Interviewer: An aspartate flanked by nearby histidines sits in a loop of our target, streptomycin 6-kinase from Actinomycetes.

The target sequence is: MGGLYGLLHVPAPPQLVTLSSCVDRWSGELAELPRDAPVPRRQVEQAVALGRDLAVDAATDGRLIHTDLHYANVLAGDREPWLAIDPKPLSGDPHYEVAPMLWNRWDELAAAPRGIRDGVRLRFHTIVDVAGLDEHRARDWVVVRMLCNALWRLQDPPGVRRQLPTDDYLTRCITIAKSVQD

The starting minibinder is: MMSSFEEEVAIIEERYRRTAEALREMFADYDSEASKKQLESALEQLDELRELILRIAKKLYKN

How does it sit there?

Designer: It lays two helices against the target, the first beside that aspartate, D68. Every structure and binding outcome here is computed, not measured. Substitutions are always in the binder, and each trial is compared with the best design so far.

Interviewer: Binder Q45 hydrogen-bonds to the target's V10 backbone and touches L64, while binder E48 rests on target L8. Which way, if any, would Q45M/E48Q move binding?

Designer: Sharply downward, by prediction. The binder has no reliable placement, so new contacts can't be read. Methionine can't replace glutamine's hydrogen bond, which may matter, but the substitutions can't be separated.

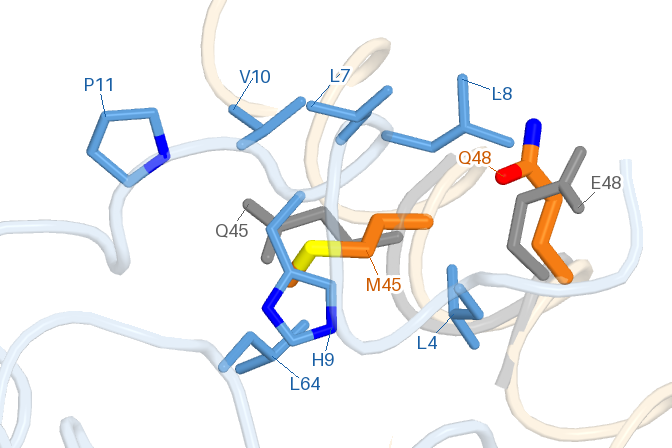
Q45M/E48Q near target L8, V10 and L64, with old side chains gray, new ones orange and target residues blue. Only one of the repeated predictions is pictured each time, with dashes for its possible hydrogen bonds; the text goes by what most predictions agree on, which may be fewer bonds.

Interviewer: Binder R15 forms a salt bridge with target D68 and touches I85; binder L46 lies against target L64. Would R15D/L46R be an upgrade?

Designer: No, a large predicted downgrade. D15 hydrogen-bonds to target H70, and R46 only grazes L64 and H66. An acid near D68 and a charge replacing a hydrophobic contact could both be costly.

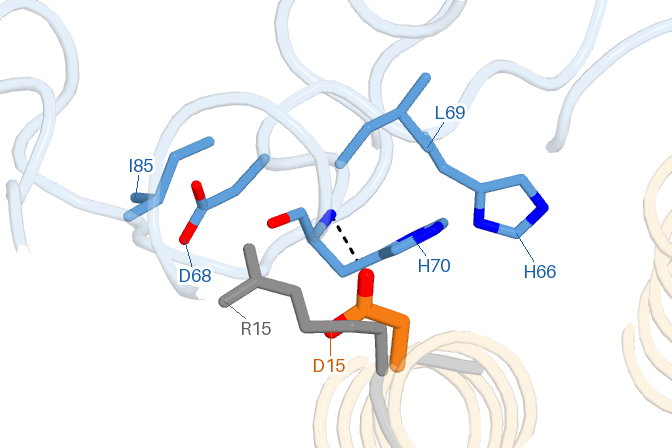
R15D with target H66, D68 and H70.

Interviewer: Binder Y16 only brushes target H66. With R15 again starting against D68, does R15Y/Y16L improve or spoil binding?

Designer: It's predicted to spoil it. Y15 hydrogen-bonds to the target backbone at H66 and D68, while L16 has no lasting contact. The binder shifts and its T19 loses a hydrogen bond to H66, perhaps to accommodate the ring.

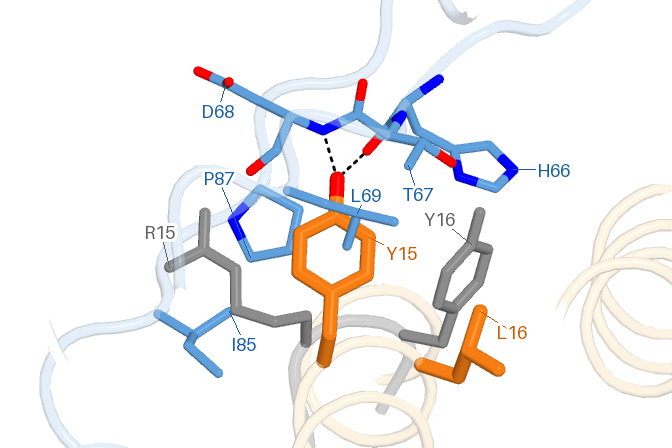
R15Y/Y16L with target H66, D68, L69 and P87.

Interviewer: Binder F27 covers target P13 and Q15, and binder L49 lightly meets target H66 and E97. Where does F27E/L49F take binding?

Designer: Far downward in the prediction. F49 presses against H66 and E97, but E27 makes no lasting contact. Losing an aromatic ring against proline may outweigh the added packing, or F49 may itself fit poorly.

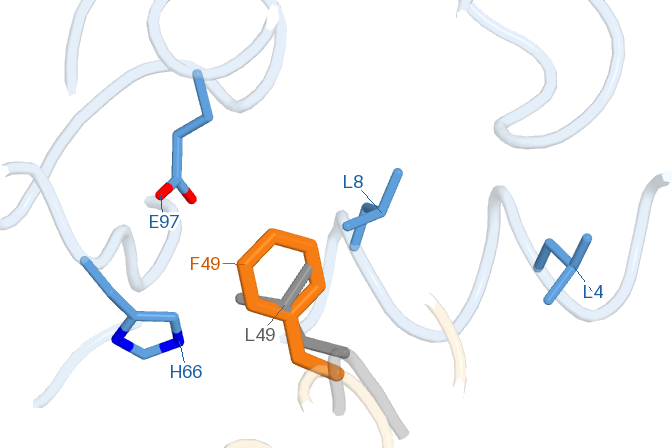
L49F with target H66 and E97.

Interviewer: Binder E8 pairs with target R105 and hydrogen-bonds to N104. Binder I56 nestles among target M101, I127 and V130. Suppose someone swaps in E8Q/I56W: an upgrade?

Designer: No, a severe predicted downgrade, with no dependable binding position. Glutamine removes the charge for the salt bridge, and tryptophan may overfill the hydrophobic patch. Either could be responsible.

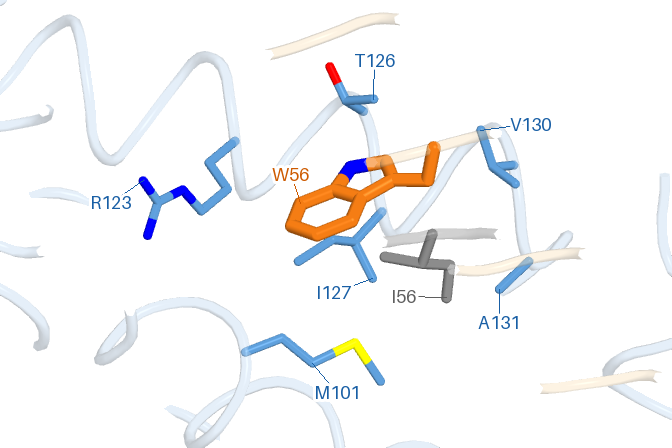
I56W with target M101, I127 and V130.

Interviewer: Binder L46 contacts target L64, and binder Y61 skims target R105. Does L46F/Y61Q help or hurt?

Designer: It's expected to hurt. F46 spreads across target L64, I65, H66 and P89, and Q61 still skims R105. Binder T19 loses P89 and binder L60 loses I127, so the larger ring may disturb packing elsewhere.

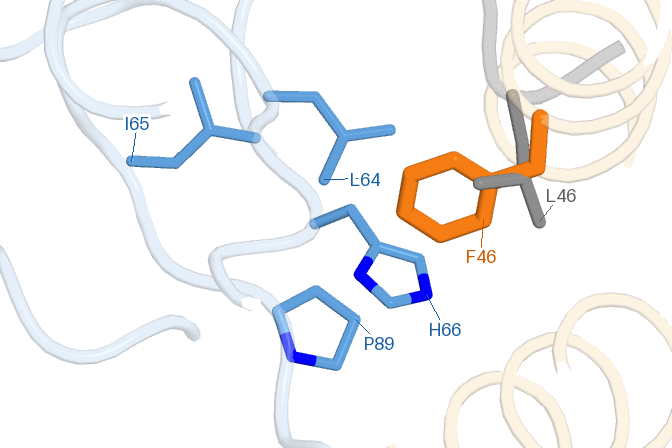
L46F with target L64, I65, H66 and P89.

Interviewer: Binder T19 hydrogen-bonds to target H66 and touches P87 and P89, near the R15 bridge to target D68. In what direction would R15W/T19L move binding?

Designer: Downward, the prediction says. W15 lies against target H66, Y71 and P87. L19 keeps threonine's neighbors but lacks its hydroxyl. Hydrophobic bulk seems a poor exchange for polar bonds along this loop.

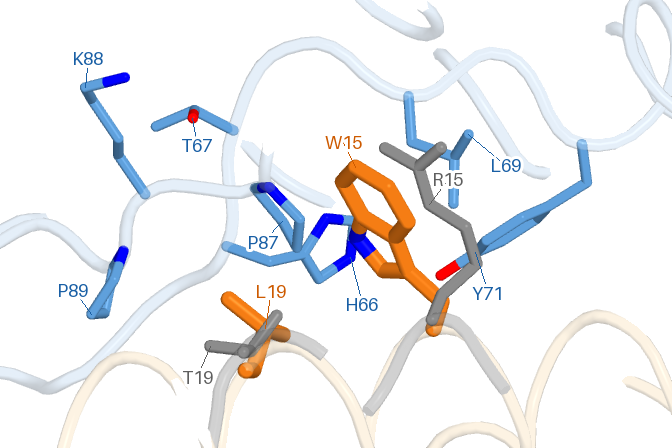
R15W/T19L with target H66, Y71, P87 and P89.

Interviewer: Binder Q38 leans on target P14, and binder E48 on target L8. Would Q38F/E48F be an upgrade?

Designer: No, a steep predicted downgrade, and the binder's placement becomes uncertain. Phenylalanine might seem suited to proline and leucine neighbors, but there are no trustworthy contacts to explain the result.

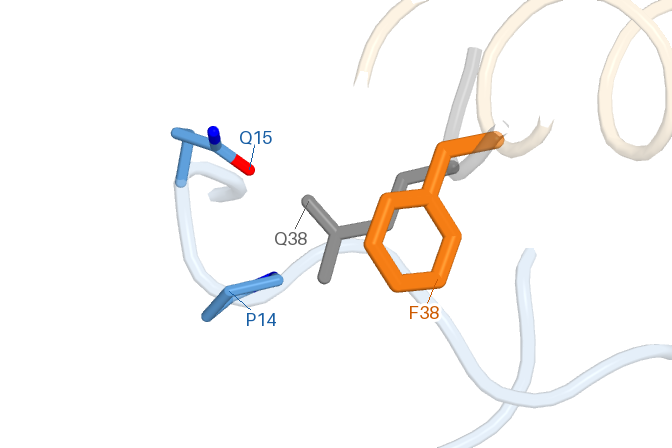
Q38F with target P14 and Q15.

Interviewer: Binder E7 and A22 just brush target L75 and P87, respectively. Does E7N/A22M improve or spoil binding?

Designer: It seems to do neither in the prediction. N7 has no lasting contact, while M22 reaches target D86 and K88. Binder R18 and T19 lose their hold on P87, so gains and losses may cancel.

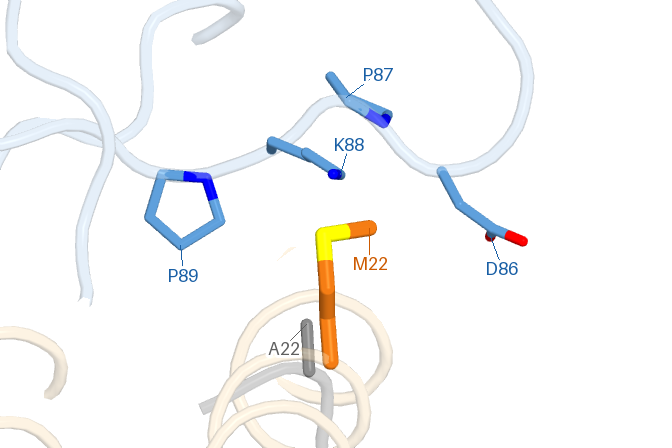
A22M with target D86, P87 and K88.

Interviewer: Binder E48 rests on target L8, and binder R55 on target V130. Which way does E48Y/R55V move binding?

Designer: Predicted binding stays about put. Y48 hydrogen-bonds to the target's L4 backbone and lies against L4, L7 and L8, possibly offsetting the shorter V55, which scarcely reaches V130. Evidently position 48 can tolerate a ring.

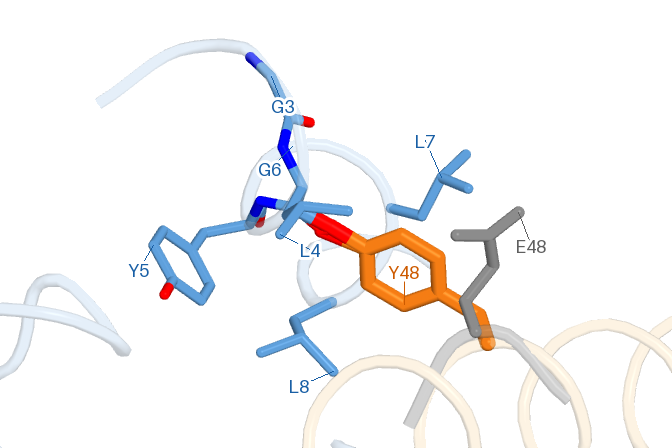
E48Y with target L4, L7 and L8.

Interviewer: Binder I11 sits against target Y71 and V74, and binder L60 against target R123, T126 and I127. Is I11T/L60V an upgrade?

Designer: No, a predicted downgrade. T11 makes no lasting contact, and V60 no longer reaches I127. Both side chains are smaller and probably leave hydrophobic surface uncovered.

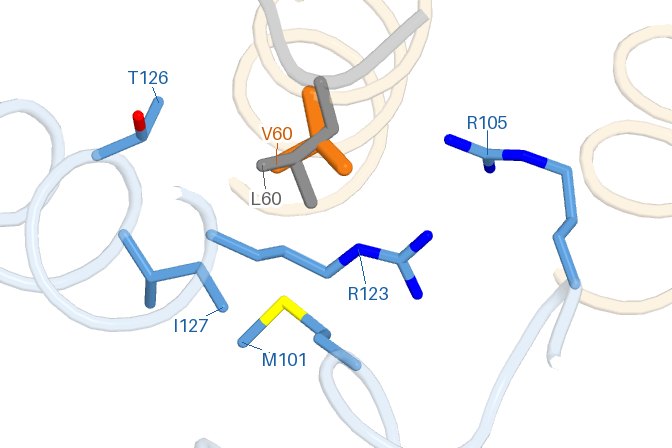
L60V with target R123, T126 and I127.

Interviewer: Binder F5 has no regular partner, and binder L23 touches target L64 and P89. Does F5E/L23F improve or spoil things?

Designer: It's predicted to spoil binding. E5 stays out of contact and F23 keeps the same partners, while binder R18 and T19 lose P87. The ring may displace them, but the contacts give no clear explanation.

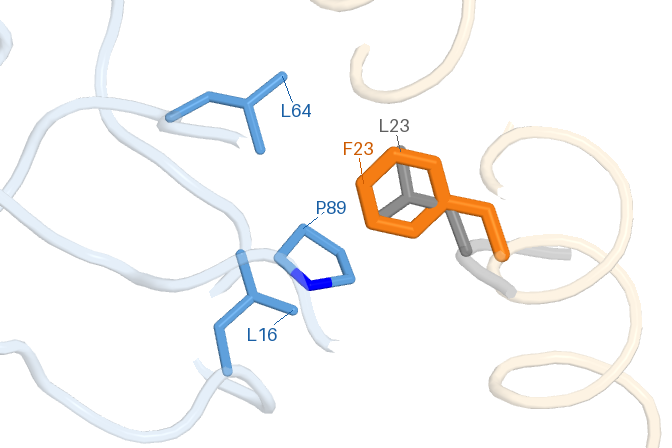
L23F with target L16, L64 and P89.

Interviewer: Binder R15 bridges to target D68, and binder A22 grazes target P87. In what direction would R15N/A22Q move binding?

Designer: Upward, by prediction, making this the best design so far. N15 hydrogen-bonds to the target backbone at D68, L69 and Y71, while Q22 only brushes P87, K88 and P89. Binder E7 gains a salt bridge to R105, though binder R18 loses its bridge to D86. A compact, neutral amide may fit this loop better than an acid or a large ring, but no trial isolates it.

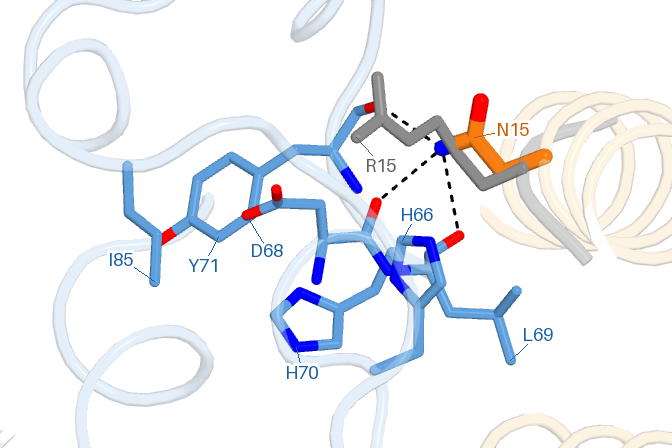
R15N with target D68, L69 and Y71.

Interviewer: We carry R15N/A22Q forward. Binder A34 has no regular partner, and binder A42 touches target P13. Would adding A34E/A42L be an upgrade?

Designer: Yes, a predicted upgrade, and both substitutions are kept. E34 takes up P13, and L42 reaches target L64. Binder Q38 gains a hydrogen bond to the P14 backbone, and binder S4 bonds to R105 through its own backbone. The longer side chains plausibly fill space the alanines leave open.

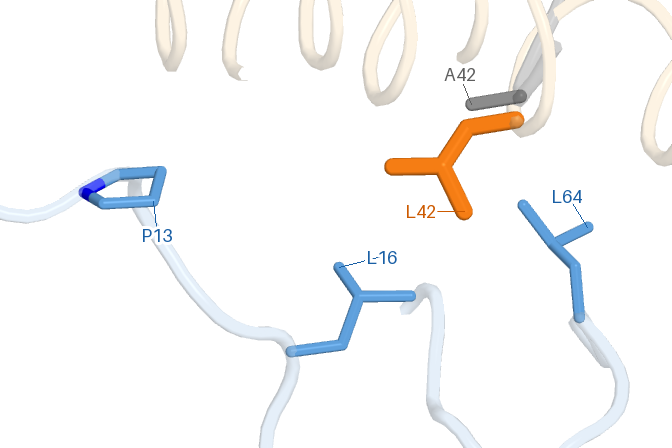
A42L with target P13, L16 and L64.

Interviewer: In that design, binder I11 contacts target H70, Y71 and A72, and binder L49 contacts target I65, L69 and E97. Does I11Q/L49M help or hurt?

Designer: It's expected to hurt. Q11 keeps only Y71, M49 loses E97, and binder N15 loses its bond to the Y71 backbone. Isoleucine's hydrophobic shape may help seat the helix against the loop.

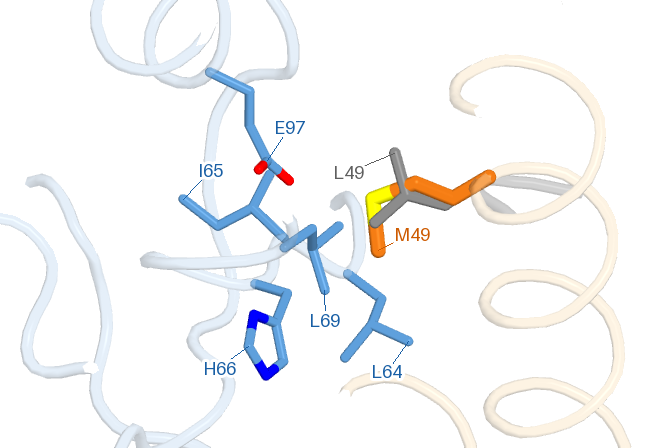
L49M with target I65, L69 and E97.

Interviewer: Binder M26 lies against target P14 and L16, with I11 still on the H70 loop. Where does I11Q/M26Q take binding?

Designer: Far downward in the prediction. Q11 only skims target N73 and V74, Q26 hardly reaches P14 and L16, and binder L42 loses L64. Since both trials share I11Q, the steeper fall suggests M26Q costs more than L49M, probably by weakening a hydrophobic contact.

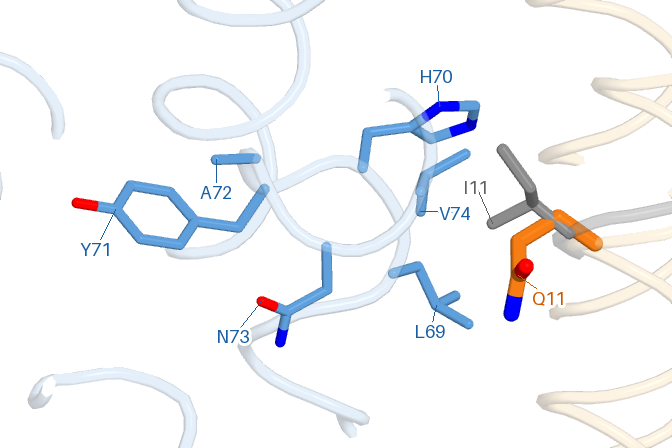
I11Q with target H70, Y71, N73 and V74.

Interviewer: Which design comes out best overall?

Designer: The one carrying R15N/A22Q/A34E/A42L. It has a confidently modelled interface and is predicted to bind far better than the start.

Its sequence is: MMSSFEEEVAIIEENYRRTAEQLREMFADYDSEESKKQLESLLEQLDELRELILRIAKKLYKN

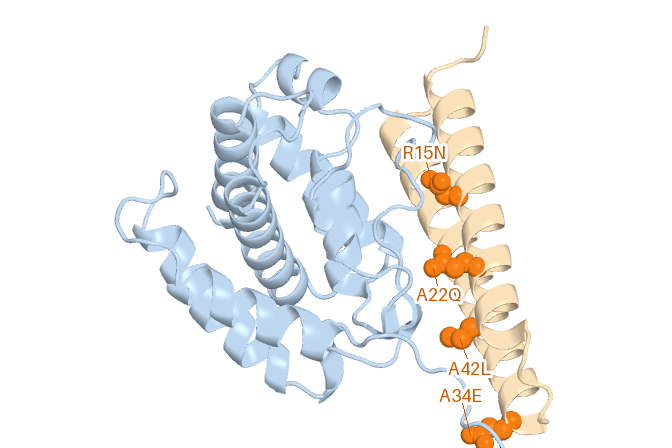
The final complex, with the target pale blue, the binder pale orange and side chains that differ from the start as orange spheres.

Interviewer: What does this target want from a binder?

Designer: On the first helix, the predictions favor a compact amide at 15 for the target's D68 to Y71 backbone, with hydrophobic I11 alongside. Binder T19 supplies a hydroxyl for target H66, and E8 an acid for N104 and R105. Binder M26, F27 and Y30 cover the proline-rich stretch from target P11 to L16, joined by E34 and Q38.

On the second helix, they favor aliphatic side chains: binder L42 and L46 on target L64, beside hydrogen-bonding Q45, and L49 on target I65 and L69. Binder L52, I53, I56 and L60 cover the patch around target M101, I127 and V130.

They disfavor polar replacements at binder 11, 26 and 27, an acid or large ring at 15, and extra aromatic bulk at 23, 46, 49 and 56. Because substitutions come in pairs, each preference is an inference, and additional contacts alone don't ensure better predicted binding.